# A nanobody interface with N(4)-acetylcytidine amidohydrolase

The starting design was a 124-residue nanobody that sat against its target, N(4)-acetylcytidine amidohydrolase, mainly through CDR3. All structures and outcomes were computed predictions, with no experimental support.

Target sequence: MLTKITFFERFEQDILSGAKTITLRNEAESHVFAGQILPVSTFEADRWFCDIKVIEVVPVLFSALTEQHAAQENMTLPELRRVIQEIYPGLEQLFQIHFCVVNTRAHPIN

Starting nanobody: QVQLQESGGGLVQPGSSLRLSCAASGFTFDNYDMHWVRQAPGKGPEWVSSISYDGSTTNYATSVKGRFSISRDNPSKTLYLQMNSLRPEDSAVYYCAAVPAGGLDNPSIIRNYRGQGTQVTVSS

Backbone model:
């Protein structure tokens, strides 16, 4: 039941360029569906910068994370694994949300 | 592991200044972006300010821009928030948070990388 999705500002350019198309979330933050359009904002400024379309949501075991998953987070795989276990101690399953940008123009206010 | 200790809060009158500190240990401080987040009773967390791992980039919430100043001292592993012209709506528990530079894209990680907080109360 997410009605928006938020990223740290340093990922804004990666998302807008299409270099970043995946985010890893825990179950609580995985309640989106294929075809859903979500407004995207920076966390730091709470500033809308694009809309994305959810392409798919795929469960991913922690043990099955790959270098490609880590590259999407601008990390090495060892770094990604360490950070995830620090944030979510004992977490065994994540959710890969695959998305694409569909709108970069601000919505009309009326 | 990551340990953060906020200090410098207090009870002050509107228009006053306070300087918050955050002492960090258990990690390589200058590999982390640092954030200040605040939470008032009955409200969700509100991001206040951030500073990059090397101090080169700072950002502020619109509500505090021009009144608050974030800084860091990497040799002493300390983060600061100078708060000027305090208003009653600034009353909250203030938390510092450490985020690995180039780390996860998900801001929800701030819940897991913050200290115990320091209370700021602005009241006449």

Numbering is sequential along each chain and follows no antibody scheme. Binder H35, V99, P107, I109 and I110 gathered around target F8, while binder L104 lay against target E73, V83 and I87. Salt bridges joined binder D105 to target K20 and R25, and binder D33 to target R10. Each round mutated the baseline, the best nanobody up to that point, and was judged against it. Mutations were carried forward only where stated.

## CDR3 and CDR2

Round 1 combined S108L with I109V, and the modelled interface deteriorated. Leucine could only rest against target E29, to which serine had hydrogen-bonded. The shorter valine kept target I87 but no longer reached target F8. Either loss could have been responsible.

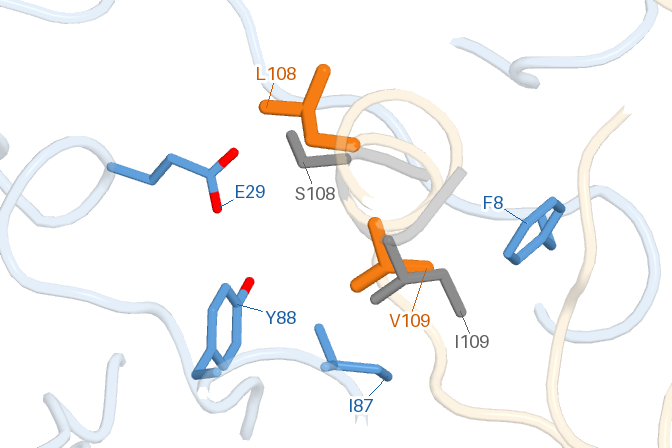
S108L and I109V beside target F8, E29 and I87, with old side chains gray, new ones orange and target residues blue. The close-ups each come from a single predicted structure, whose polar contacts are dashed; the description keeps to bonds found in a majority of the models.

Round 2 tested G103L, with a strongly negative predicted effect. The glycine backbone had hydrogen-bonded to target R10. The variant could not be placed reliably, so what leucine did there remained unknown.

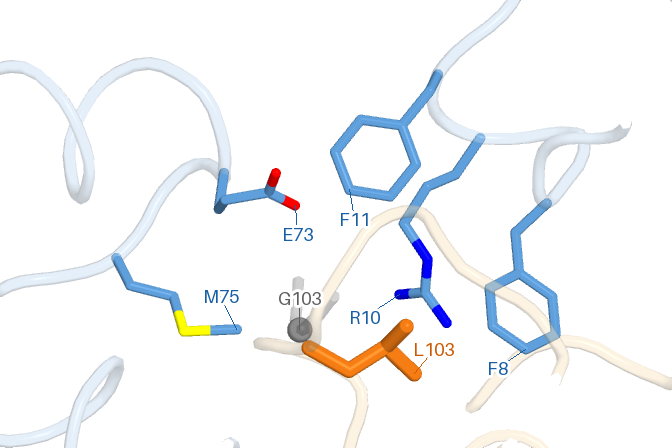
G103L near target F8, R10 and E73.

In round 3, Y53D came out ahead in the prediction and entered the baseline. Neither residue at this CDR2 position touched the target consistently, so contacts did not explain the gain. Longer-range attraction to basic target residues was one possibility.

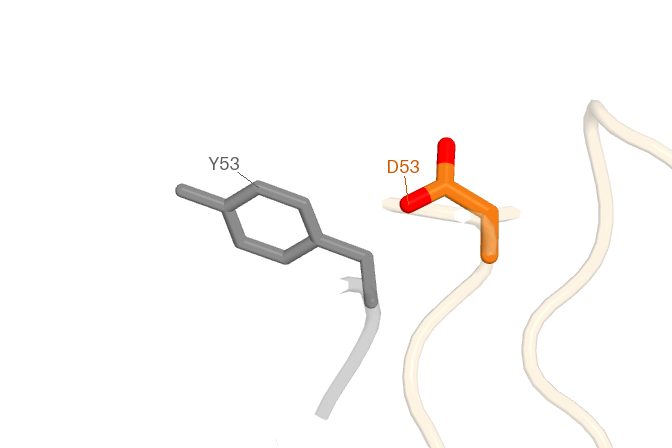
Y53D, with no target residue close enough to draw.

Round 4 paired G103L with I110L and was far inferior by the score. In the baseline, glycine had bonded to target R10, and isoleucine had rested on target F8 and F43. No dependable arrangement emerged to show how the leucines sat.

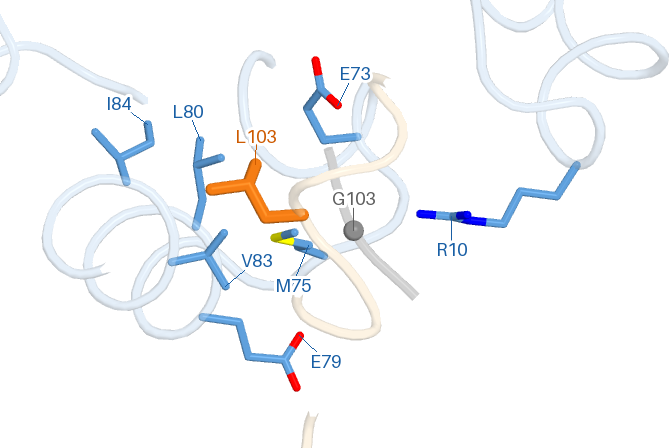
G103L laid onto the earlier pose, near target R10, E73 and M75.

## The center of CDR3

D105I, in round 5, was computed to be unfavorable. Aspartate had formed salt bridges with target K20 and R25 and hydrogen bonds with target T23 and the F8 backbone. Isoleucine, in a shifted pose, touched target F8 and made a backbone hydrogen bond to target R25. New CDR1 contacts with target V83 and E86 did not compensate. The site appeared to suit a negative charge despite the nearby acidic target E73.

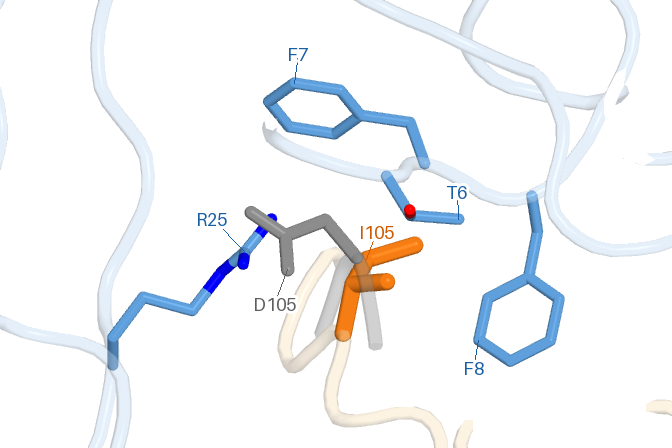
D105I near target F8 and R25, with the old binder laid onto the new pose.

Round 6 introduced L104F and left the prediction essentially unchanged. Phenylalanine retained target E73, V83 and I87 and added target L80, while a backbone hydrogen bond to target R10 disappeared. This largely nonpolar helical surface seemed to accept a ring without rewarding it.

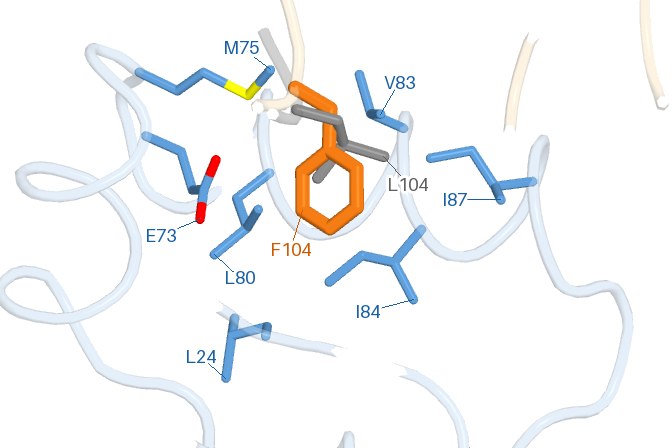
L104F among target E73, L80, V83 and I87.

With D105Y and N112Y in round 7, the modelled interface deteriorated sharply. No reliable pose was found. Binder N112 had only grazed target Y88, so losing the aspartate's salt bridges was the likelier cause, although the mutations were not separated.

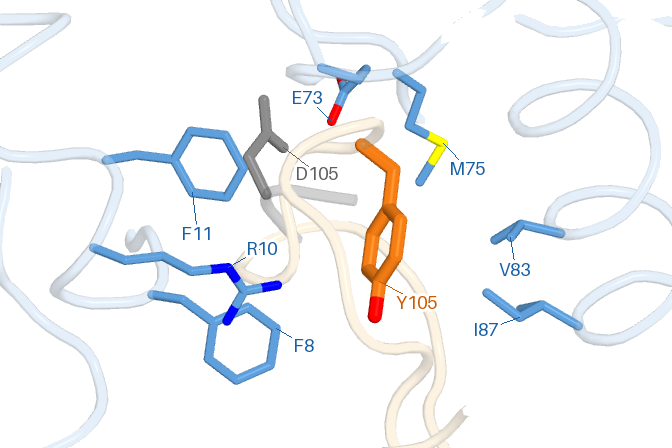
D105Y laid onto the earlier pose, near target F8, F11 and E73.

Round 8 applied G103L alone to the baseline carrying D53, and the predicted effect was negative. In place of glycine's bond to target R10, leucine contacted target I22, L24 and Q72, with backbone hydrogen bonds to target L24 and E73. However, binder D105 lost its backbone bond to target F8, and binder P100 and L104 left target I87 and V83, respectively. Those losses may have outweighed the new packing.

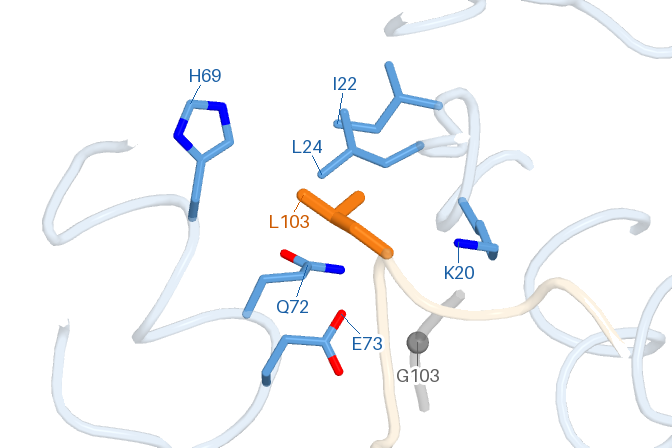
G103L near target I22, L24 and Q72, with the old binder laid onto the new pose.

## The surface around target F8

Round 9 tested I110N, which fell far behind in the prediction. Isoleucine had covered target F8 and F43, whereas the asparagine variant had no trustworthy placement. A polar amide was probably a poor partner for these aromatic rings, since burying it means giving up hydrogen bonds to water.

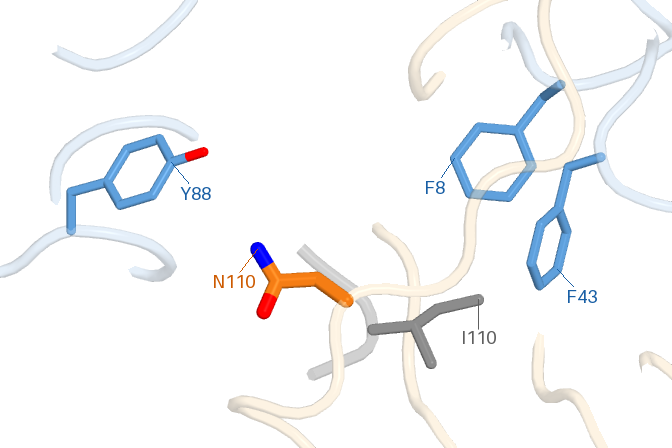
I110N laid onto the earlier pose, near target F8, F43 and Y88.

In round 10, G103M and P107F were computed to be highly unfavorable. Glycine had bonded to target R10, and proline had fitted against target T6, F7, F8 and F43. The variant's position was uncertain. Both original residues strongly influence backbone geometry, so either replacement might have distorted the loop.

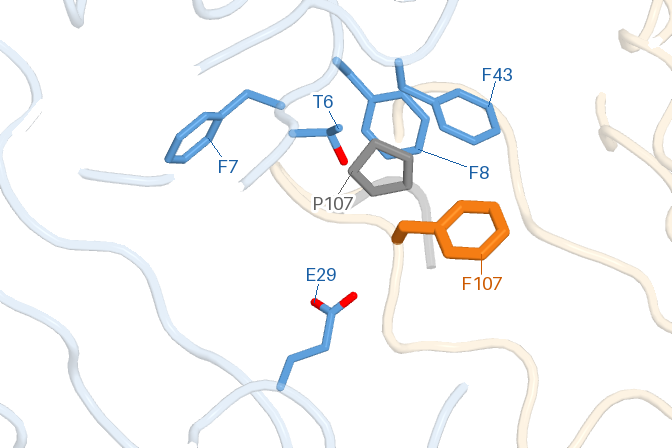
P107F beside target T6, F7, F8 and F43.

Round 11 combined V99F and L104M and was inferior by the score. Phenylalanine kept valine's contact with target F8 and added target I87. Methionine extended leucine's packing to target M75, L80 and I84 but lacked its backbone bond to target R10. Broader contact was not enough, and the cause remained unclear.

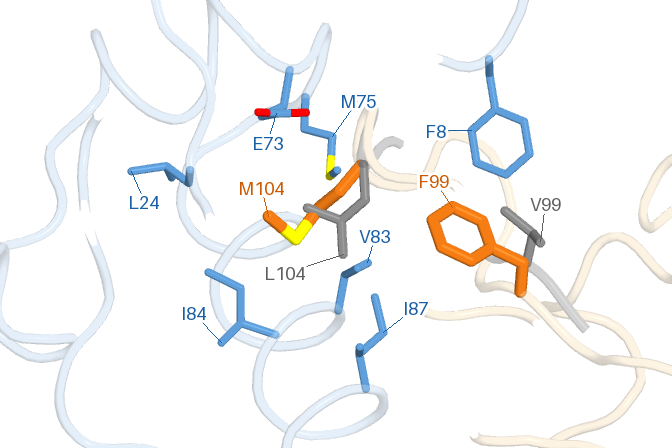
V99F and L104M among target F8, M75, I84 and I87.

N106W and I109M, in round 12, had a large negative predicted effect. Asparagine had hydrogen-bonded to target R25 and E29, whereas tryptophan merely brushed target F8 and R25. Methionine stayed on target I87 and traded target Y88 for F8. The lost polar bonds offered a plausible, though unisolated, explanation.

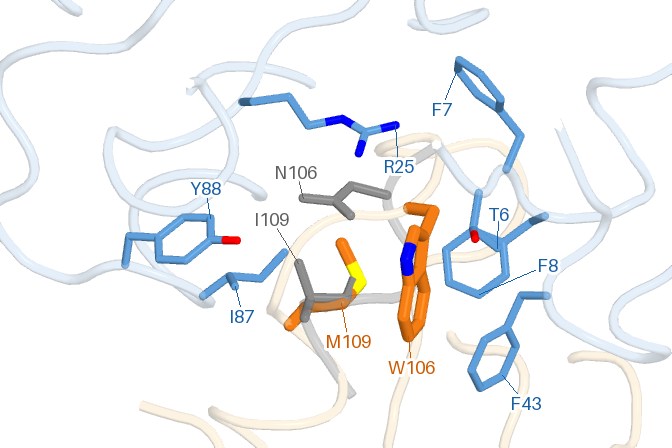
N106W and I109M near target F8, R25, I87 and Y88.

Round 13 introduced N106L and Y113I, and the modelled interface deteriorated. Leucine touched target R25 and E29 without asparagine's hydrogen bonds. Isoleucine remained on target I87 but lacked tyrosine's bonds to the backbone of target E86 and I87. Binder D105 also lost its backbone bond to target F8, and binder P107 left target F7 and F8, suggesting a disturbance along the loop.

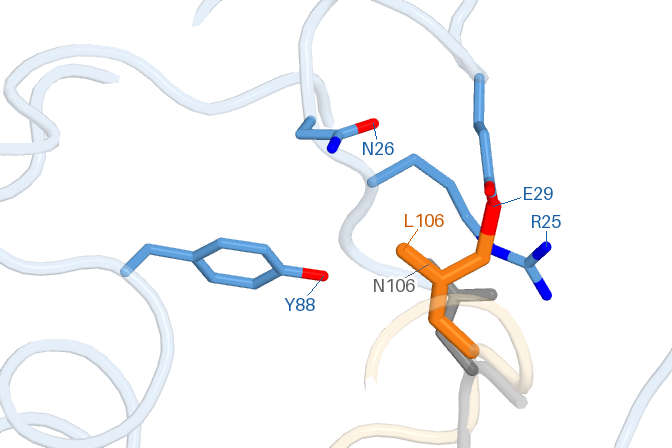
N106L beside target R25, N26 and E29.

## CDR1 and CDR3 along the target helices

Y32N came out behind in the prediction for round 14. The CDR1 tyrosine had hydrogen-bonded to target E86, while asparagine made no lasting contact. Although also a hydrogen-bond donor, it was presumably too short to span the gap.

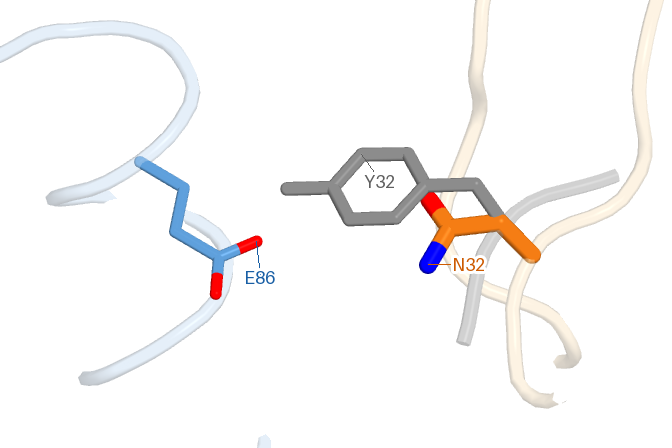
Y32N with target E86.

Round 15 tested G102K, which was computed to be unfavorable. Glycine had lightly touched target R10, E73, N74 and M75, and lysine formed a salt bridge with target E79. Meanwhile, binder Y32 lost its bond to target E86, and binder P100 left target V83 and I87. The new charge pair apparently did not repay the rearrangement.

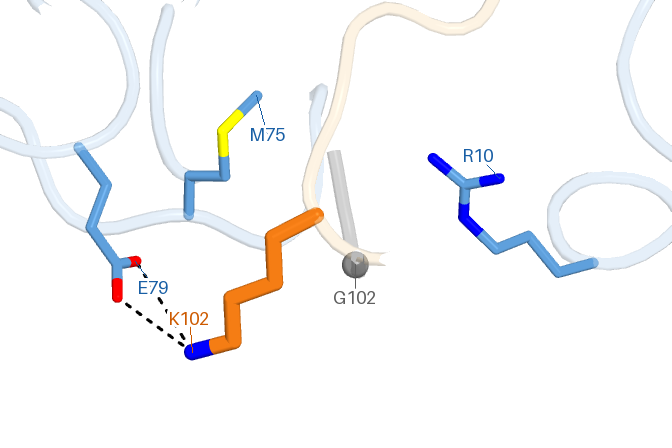
G102K near target R10, M75 and E79.

In round 16, G103A with N106A was far inferior by the score. Glycine had bonded to target R10 and asparagine to target R25 and E29, but the variant could not be positioned with confidence. Alanine's inability to make asparagine's side-chain bonds may have contributed.

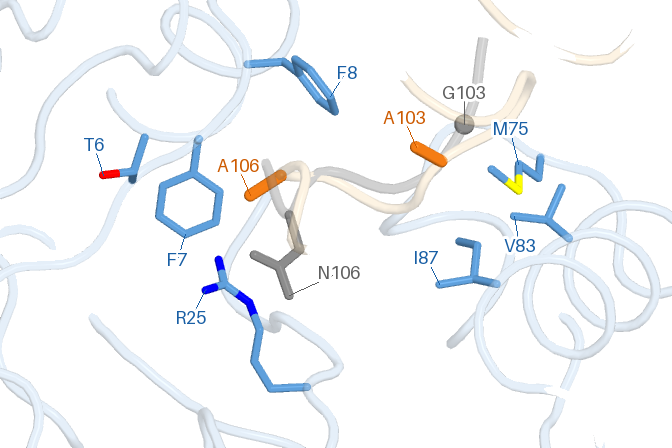
G103A and N106A near target F8, R25 and M75.

Round 17 paired G103L with R111Y; the modelled interface improved greatly, and both mutations were retained. The pose shifted, and glycine's bond to target R10 again gave way to leucine packing on target I22, L24 and Q72, with backbone bonds to target L24 and E73. Arginine had made no consistent contact, and tyrosine only skimmed target F43. Binder D33 gained a salt bridge with target R10 and binder V2 reached target E86, while binder Y32 and P100 lost earlier contacts.

This variant differed from that of round 8 only by R111Y, so that mutation was beneficial in the presence of L103. Its slight contact did not explain so large a gain, which may have arisen indirectly through loop shape or charge. R111Y was never tested alone.

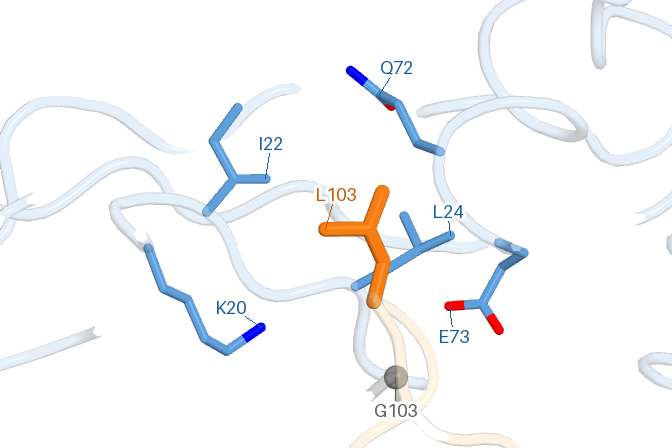
G103L near target I22, L24, Q72 and E73, with the old binder laid onto the new pose.

Round 18 combined P107M and Y113M, with a strongly negative predicted effect. Binder M107 kept target T6 and F43 but lost proline's contacts with target F7 and F8. Binder M113 reached target V83 and I87, whereas tyrosine had no stable contact in this baseline. Loss of the proline's fit was the more plausible cause, although it was not isolated.

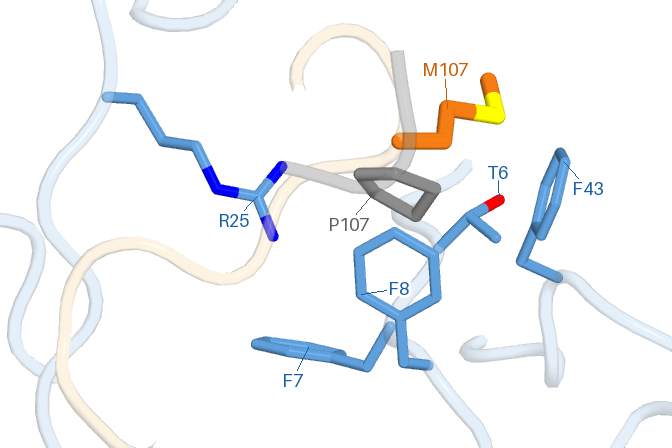
P107M beside target T6, F7, F8 and F43.

## The interface as a whole

The best design overall came from round 17 and carried Y53D, G103L and R111Y. It was far superior to the start by the score, and its interface was predicted with confidence.

Final nanobody: QVQLQESGGGLVQPGSSLRLSCAASGFTFDNYDMHWVRQAPGKGPEWVSSISDDGSTTNYATSVKGRFSISRDNPSKTLYLQMNSLRPEDSAVYYCAAVPAGLLDNPSIIYNYRGQGTQVTVSS

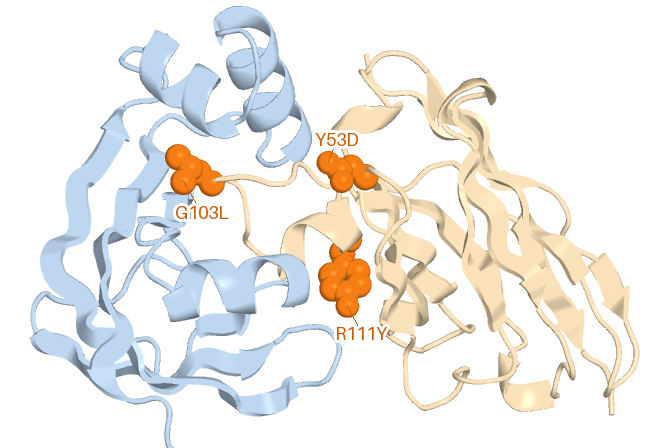
The whole final complex, with the target pale blue, the binder pale orange and the side chains changed by Y53D, G103L and R111Y as orange spheres.

The predictions favored acidic side chains opposite the target's basic ones: binder D105 at target K20 and R25, and binder D33 and D53, both paired with target R10 in the final pose. They also favored compact nonpolar packing, with binder P107 and I110 on target F8 and F43, binder V99 on target F8, and binder I109 on target I87 and Y88. Binder position 104 accepted leucine or phenylalanine. Leucine at 103 reached target I22 and L24 but was advantageous only alongside binder Y111. Asparagine remained the safest choice at 106, although it was only ever replaced together with another residue.

The predictions argued against removing the charge at binder position 105, placing a polar amide at 110, shortening Y32 or putting lysine at 102. Less directly, they disfavored replacing binder P107 and trading hydrogen-bonding side chains for nonpolar bulk.